# Editing a minibinder against a PrcB C-terminal domain

The target is a PrcB C-terminal domain-containing protein from Micromonosporaceae.

Target sequence: MPFRTLFHGDTASSTTAGLFLIRTEDEWVREWEAWMRARRPTPAVPAVDWEAELVVVLTVGTRPASGYQVTIEQLAVRDHQLHVSAWEDRNGGAALDVITHPVHAVAMPLHDLGDDLYLVQRITTSKDD

Starting binder: DEERRRREAEAERQYQQFLGMLELLAENRDNLEPLREAIEEIYEDGELSELLAEFFREFLDMREENRGKPNATFTVSPYDEELDEYYSITYIRR

The predicted pose of the binder on its target:
């Protein structure tokens, strides 16, 4: 299904590896402010139309350097499952020895996912070809 | 590069097995015991990799350990070193 990127980078403070959903402005602002608390100037919270969209966040946890990136390639919803296919790669260019937390956050069309939900992901590492 | 293409074919086959198991999981949401039996049959028939069999066994164990708990959230995430892939299922009950 189509989706649009809200943030794609190695955000700052800390994230626990995972795949999760955000359905309200309050949740989104909380996450965004936590991600961006060390940024100056602090970036504005990306706009989301909560009547038409929900946010999917994929994080891969802590990495020891810059240059790591996680990228959502495909989203699909079926039978109370959200399927996410993604790549994690490491750029071959110069990298800084700083702690990073790669994140890809996207807005997707709103779906009724129900109370019992499976978030399913496949992450392929390395895209050296 | 024949080795690279072999690895890619193996990774694709494993991914199709993963998707097939996810369909069975969806069909058996209310009672997972048939899925436990299916895992063993499909594995014994050579249609499910060892990594995926272990993965779904662990996932079903975690579902049972969290039965009856409100707001249960858990993740199972094996990594396939040979194919440079990892899979994850997160179960969320609200």

Every structure here is a model, and every effect on binding is predicted from those models rather than measured.

## Helix 1 and strand 2

Problem: What does L25V, a smaller side chain in the binder's helix 1, do?

Solution: The variant ranks about the same as the parent (the best design so far, here the starting binder), so the edit is not kept. Binder Leu25 rests against target Tyr118, and valine does too. A shorter hydrophobic group seems sufficient beside this ring.

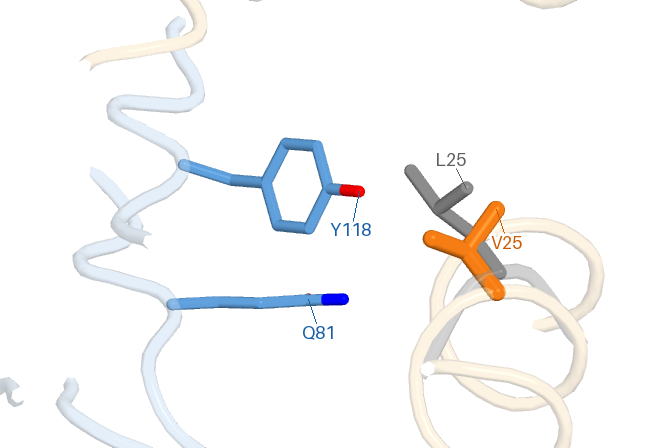
L25V near target Gln81 and Tyr118, with the old side chain gray, the new one orange and target residues blue. These views use one predicted model apiece and draw its polar contacts as dashes; the text follows the consensus of the predictions, so the two can differ.

Problem: How does I89M fare in the binder's strand 2?

Solution: Computed binding holds steady, and the parent stays. Branched isoleucine and flexible methionine both lie against target Tyr118 and Val120, suggesting that this patch accepts more than one hydrophobic shape.

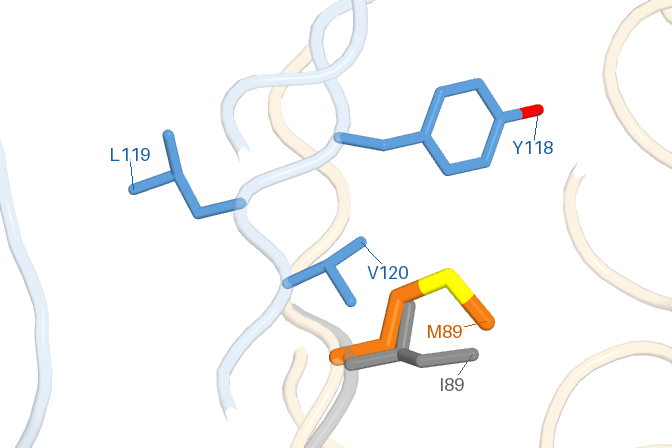
I89M with target Tyr118, Leu119 and Val120.

Problem: What happens when A26N puts an amide on helix 1?

Solution: The edit is computed to be neutral and is left behind. Binder Ala26 touches target Asp79, whereas asparagine meets target Gln81 and hydrogen-bonds to it. The new bond may only repay the cost of taking both amides away from water.

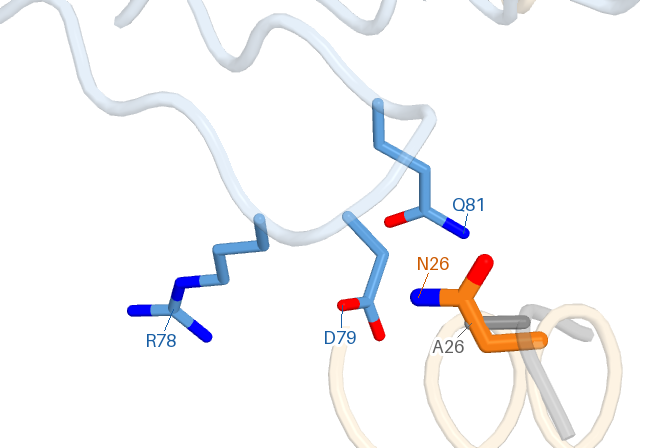
A26N beside target Arg78, Asp79 and Gln81.

Problem: What comes of L25E/R29Y, in helix 1 and the loop after it?

Solution: This variant is predicted to bind far worse and is discarded. In the parent, binder Leu25 contacts target Tyr118 and binder Arg29 contacts target His80. The variant has no reliable modelled placement. A charge on a hydrophobic contact could be costly, but the two edits cannot be separated.

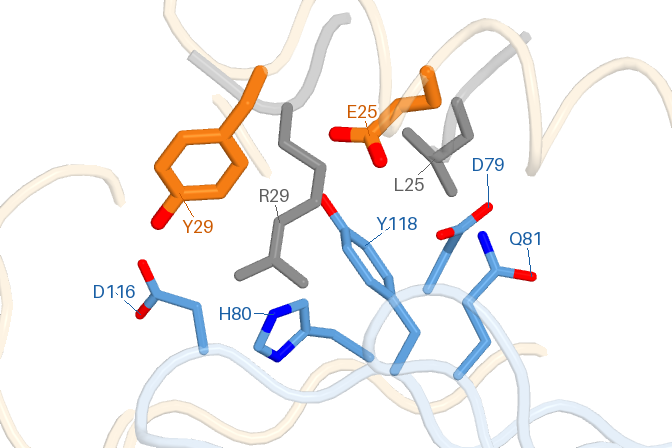
L25E/R29Y laid onto the parent's pose, near target Asp79, His80, Gln81 and Tyr118.

Problem: How does Y15H/T90L, spanning helix 1 and strand 2, compare?

Solution: Computed binding goes down sharply, so neither edit survives. Binder Tyr15 hydrogen-bonds to target Ser85 and leans on target Arg122, while binder Thr90 pairs its backbone with target Leu119. Histidine may fall short of the tyrosine's reach, or leucine may suit the strand less than threonine. The variant's model is too uncertain to say.

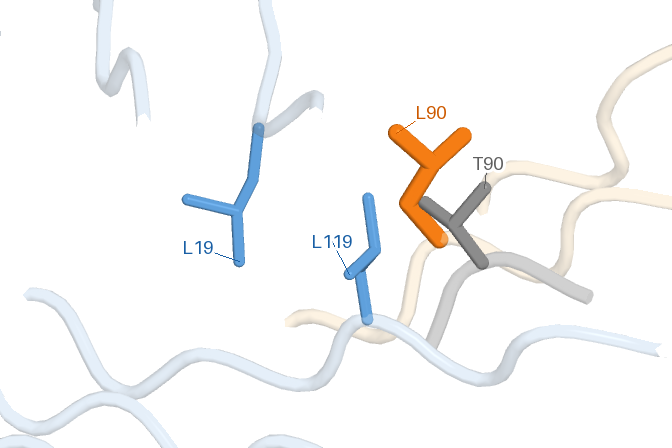
The T90L edit with target Leu19 and Leu119.

Problem: What is the effect of L25M/S88Q, on the same helix and strand?

Solution: The pair ranks worse, and the parent is retained. Binder Leu25 normally meets target Tyr118, and binder Ser88 sits against target Gln121, bonded backbone to backbone. Both replacements are longer and might crowd their neighbors, but without a trustworthy pose neither can be blamed.

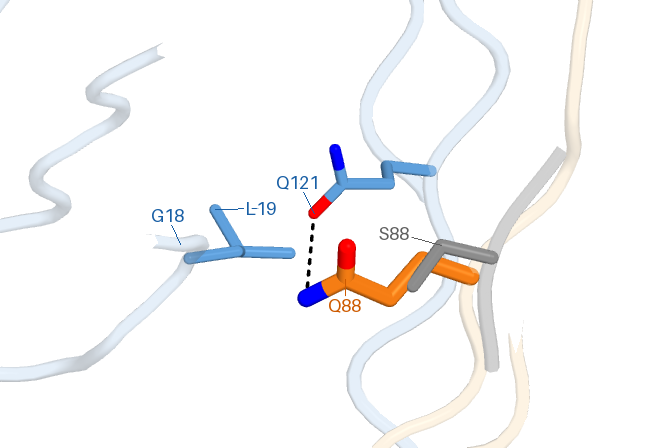
The S88Q edit near target Gly18, Leu19 and Gln121.

## The helix face and the loops

Problem: Does the hydroxyl added by F18Y matter on helix 1?

Solution: The variant is predicted to bind about as well as the parent, which stays. Binder Phe18 lies on target Val120, while tyrosine instead hydrogen-bonds to the backbone of target Gln121. Elsewhere, binder Asp84 reaches target Lys127 and binder Glu85 stops resting on target Thr124. The gains and losses appear to cancel.

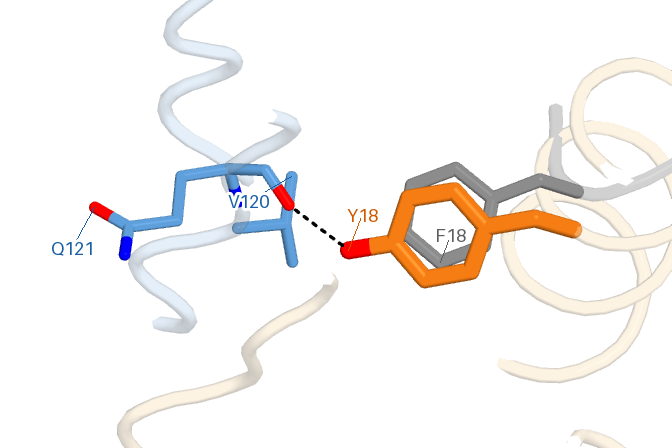
F18Y beside target Val120 and Gln121.

Problem: What does L22N, a polar residue one helical turn along, do?

Solution: The ranking hardly moves, and the edit is dropped. Binder Leu22 touches target His83 and Val120 and has a backbone hydrogen bond with target Gln81. Asparagine loses His83 but keeps the rest, so a small, uncharged polar group seems tolerable.

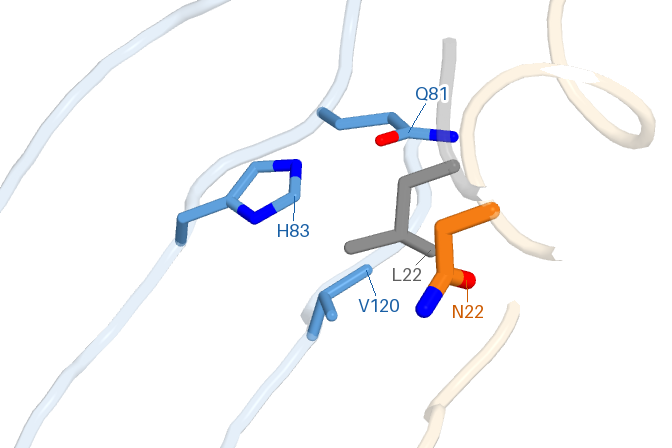
L22N with target Gln81, His83 and Val120.

Problem: How does R94D, a charge reversal at the binder's C-terminus, play out?

Solution: Computed binding is essentially unchanged, so arginine stays. Binder Arg94 sits near the like-charged target Arg23 and pairs its backbone with target Asp115. Aspartate keeps the pairing and leaves Arg23, but now lies against the negative Asp115, while binder Arg7 approaches target Lys127. One repulsion may simply replace another.

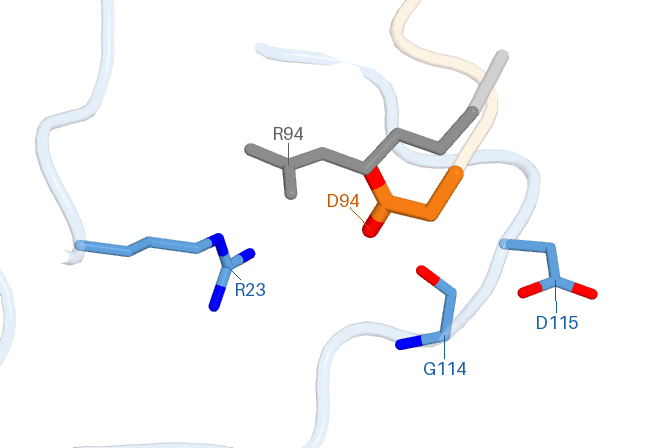
R94D near target Arg23, Gly114 and Asp115.

Problem: What follows from Y79H, in a binder loop?

Solution: The edit is predicted to diminish binding and is rejected. Binder Tyr79 has no consistent contact with the target, yet the histidine variant cannot be placed with confidence. The contacts do not explain this, though the tyrosine might support the binder's own fold.

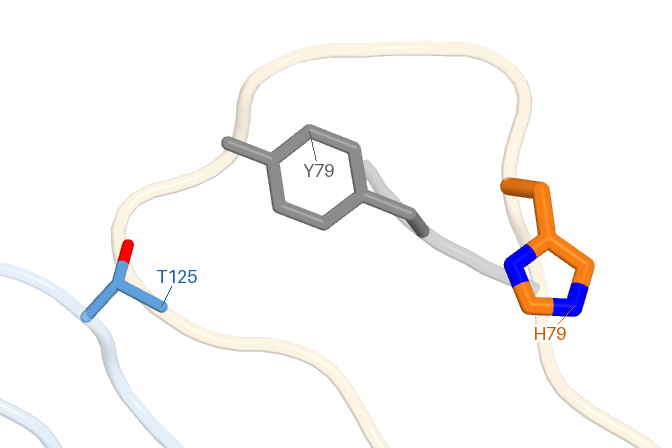
Y79H laid onto the parent's pose, with target Thr125.

## Helix 1 and the N-terminus

Problem: How does L22M, an unbranched side chain on helix 1, compare?

Solution: It is predicted to bind better and becomes the parent. Binder Met22 keeps leucine's contacts with target His83 and Val120 and the backbone hydrogen bond with target Gln81, and now also nestles against Gln81. Its longer reach probably fills this site more fully. The gain comes despite binder Arg7 moving near the like-charged target Lys127.

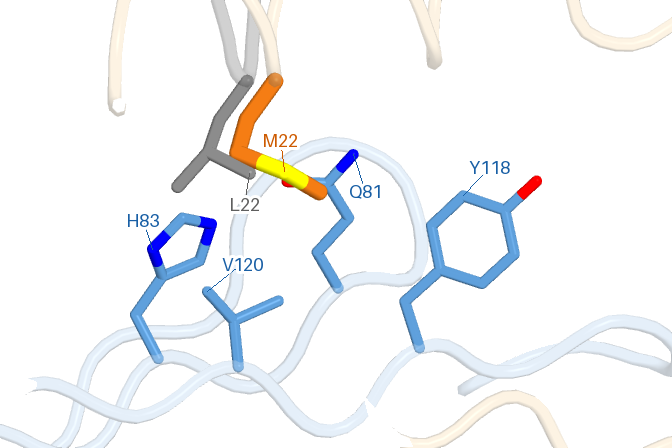
L22M among target Gln81, His83, Tyr118 and Val120.

Problem: What does D1S do at the binder's N-terminus?

Solution: The variant ranks level with the parent and does not replace it. Neither aspartate nor serine makes a lasting contact with the target, which probably explains why removing this charge matters so little.

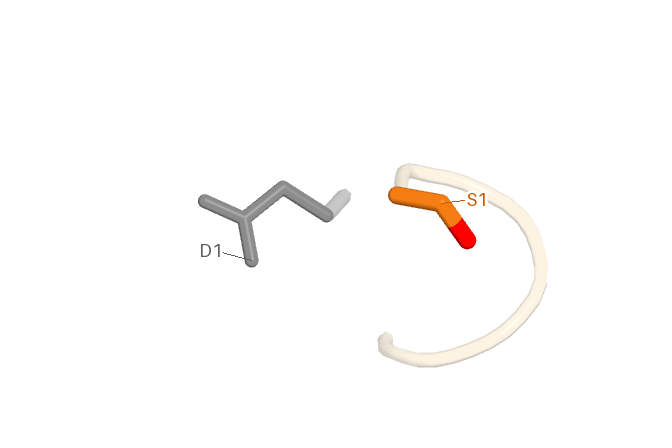
D1S, with no target residue close enough to be drawn.

Problem: What about A26I, a bulkier hydrophobic residue on helix 1?

Solution: The edit is computed to be neutral and is not adopted. Isoleucine exchanges alanine's contact with target Asp79 for target Gln81 and Tyr118. Binder Met22 gains Tyr118 but loses His83 and its hydrogen bond to Gln81. Binder Arg29 bonds to target His80, and binder Arg7 leaves target Lys127. The bulk seems to rearrange contacts without a net benefit.

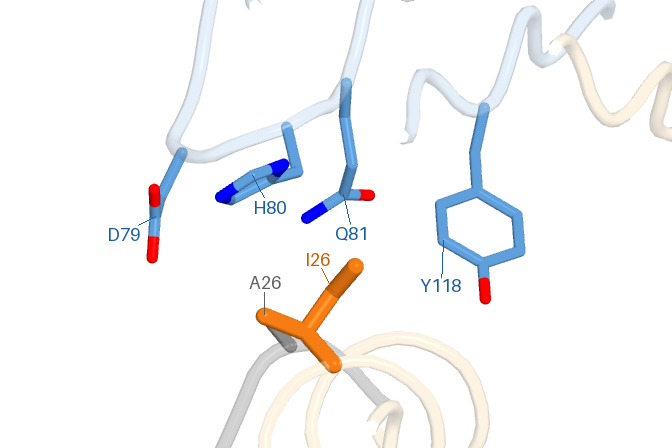
A26I with target Asp79, His80, Gln81 and Tyr118.

## Along strand 2

Problem: What happens with E85W/Y91W, two tryptophans in strand 2?

Solution: The pair is computed to be strongly unfavorable and is set aside. Binder Glu85 forms a salt bridge with target Arg122 and a hydrogen bond with target Thr124. Binder Tyr91 bonds to target Asp116 and lies against Tyr118. Tryptophan offers neither the charge nor the hydroxyl, but no dependable pose emerges, and either edit could be responsible.

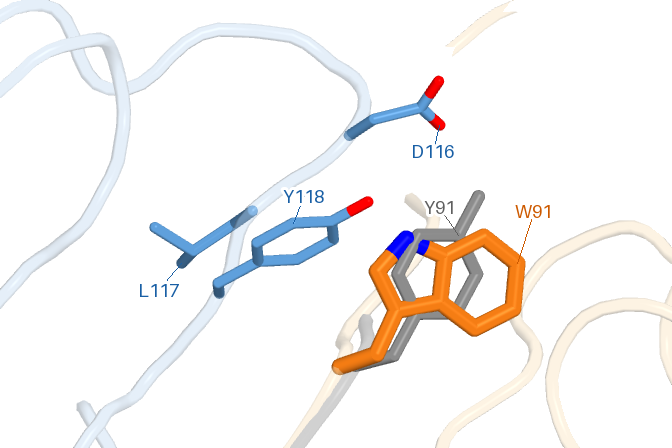
The Y91W edit laid onto the parent's pose, near target Asp116, Leu117 and Tyr118.

Problem: How does Y86S, which removes a ring from strand 2, fare?

Solution: Computed binding goes up, and Y86S joins L22M in the parent. Binder Tyr86 rests on target Ile123 and pairs with its backbone, while serine keeps only the pairing. The contacts do not account for the gain, although a smaller side chain might let the strands settle together more easily.

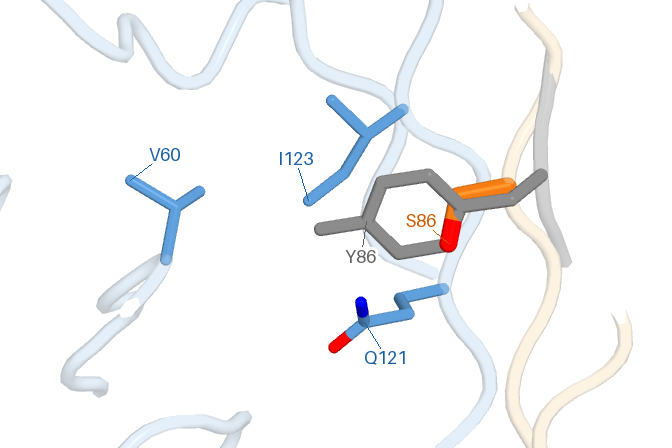
Y86S near target Val60, Gln121 and Ile123.

Problem: What does Y87D do at the next position?

Solution: It ranks far worse and is not kept. Like the tyrosine, binder Asp87 touches target Arg122, but the binder shifts. Binder Met22 leaves target Val120, and binder Asp84 loses its backbone pairing with target Thr125 and its salt bridge with target Lys127. The broad ring probably steadies the pose in a way an opposite charge cannot.

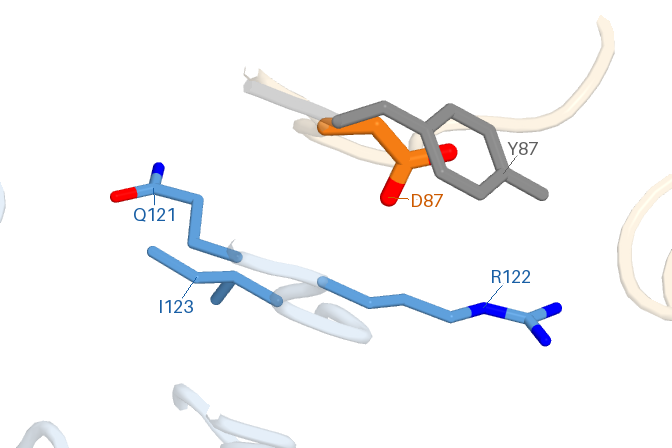
Y87D with target Gln121, Arg122 and Ile123.

## The helix and both strands

Problem: What is the effect of M22E, a charge on helix 1?

Solution: The variant is predicted to bind much worse, so methionine stays. Glutamate keeps target Val120 but loses Gln81 and His83. Binder Leu25, Arg29 and Asp84 also lose their respective holds on target Tyr118, His80 and Thr125. New contacts, including a salt bridge from binder Arg93 to target Asp116, do not compensate. Since asparagine is tolerated here, the likely cost is burying a charge.

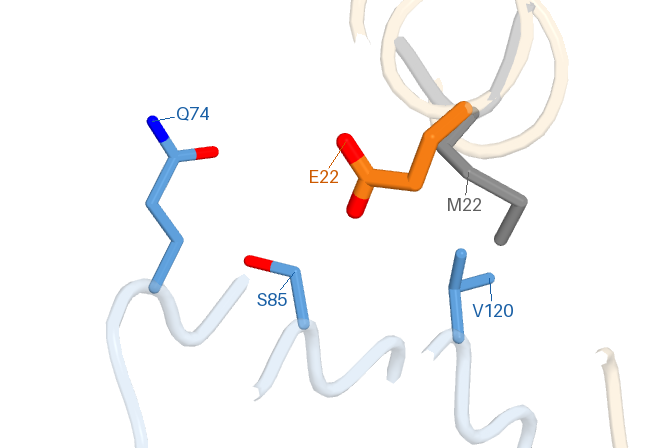
M22E near target Gln74, Ser85 and Val120, with the parent laid onto the new pose.

Problem: What comes of D1S/I92K, at the N-terminus and in strand 2?

Solution: Together the edits are predicted to boost binding, and both enter the parent. Binder Ser1 remains free of steady contacts. Binder Lys92 keeps isoleucine's backbone pairing and side-chain contact with target Leu117 but gives up Leu119. Binder Arg4 gains a salt bridge with target Asp128, while binder Arg29 and Ile89 leave target His80 and Tyr118, respectively. D1S alone is neutral in an earlier parent, which points toward I92K, but that edit is never tested by itself.

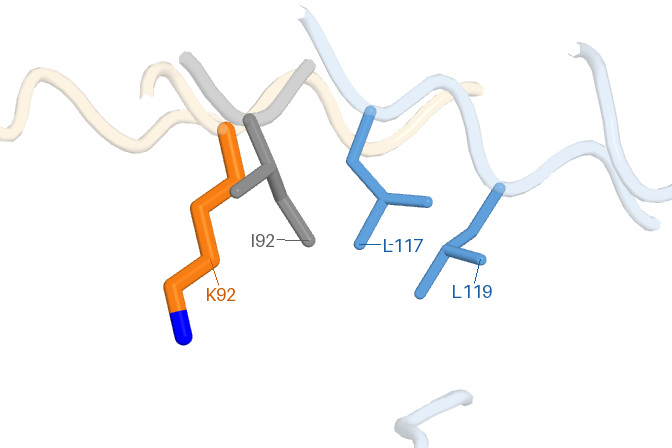
The I92K edit with target Leu117 and Leu119.

Problem: How does T75R fare in the binder's strand 1?

Solution: Computed binding goes down, and the parent stands. Binder Thr75 has no regular target contact, and arginine only grazes target Gly18, Leu19 and Gln121. Salt bridges from binder Arg4 to target Asp128 and binder Glu12 to target Arg122 disappear, as does the hydrogen bond from binder Glu85 to target Thr124. The long side chain may nudge the binder while adding little.

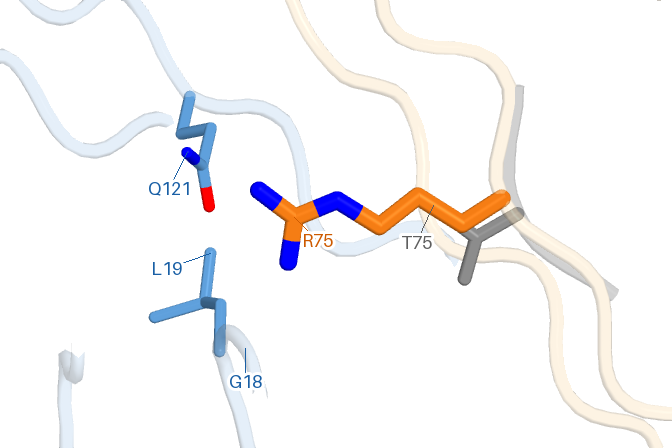
T75R near target Gly18, Leu19 and Gln121.

## What this target wants

The best design carries D1S/L22M/Y86S/I92K. It ranks far better than the starting binder, and its interface is modelled with confidence.

Final binder: SEERRRREAEAERQYQQFLGMMELLAENRDNLEPLREAIEEIYEDGELSELLAEFFREFLDMREENRGKPNATFTVSPYDEELDESYSITYKRR

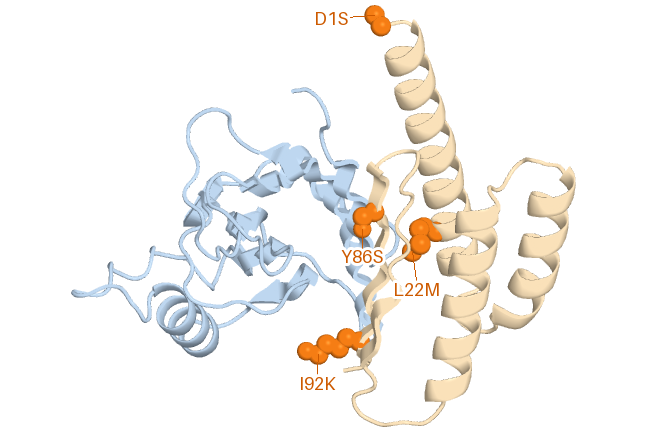
The final complex, with the target pale blue, the binder pale orange and side chains that differ from the start as orange spheres.

The predictions favor a binder that pairs a strand with the target's sheet. Binder positions 84, 86, 88, 90 and 92 bond backbone to backbone with target Thr125, Ile123, Gln121, Leu119 and Leu117. Large hydrophobic groups are not needed all along this edge: serine is preferred at 86, and lysine is accepted at 92.

On the sheet's face, the models favor uncharged side chains around target Tyr118 and Val120. Methionine is the best residue tried at binder position 22. Leucine or valine serves at 25, isoleucine or methionine at 89, and either phenylalanine or tyrosine at 18, with binder Phe59 and Arg63 also meeting Tyr118. Position 26 is permissive.

Around target Arg122, the favored design keeps binder Tyr15 and Tyr87 alongside the acidic Glu12 and Glu85. Binder Tyr91 hydrogen-bonds to target Asp116, and binder Arg4 and Asp84 form salt bridges with target Asp128 and Lys127. Of these binder residues, only Tyr87 is tested alone.

The predictions argue against glutamate at binder position 22, aspartate at 87, histidine at 79 and arginine at 75. They also disfavor L25E/R29Y, Y15H/T90L, L25M/S88Q and E85W/Y91W, though only as pairs. Throughout, a new contact counts for little when it displaces others that hold the helix and strand in place.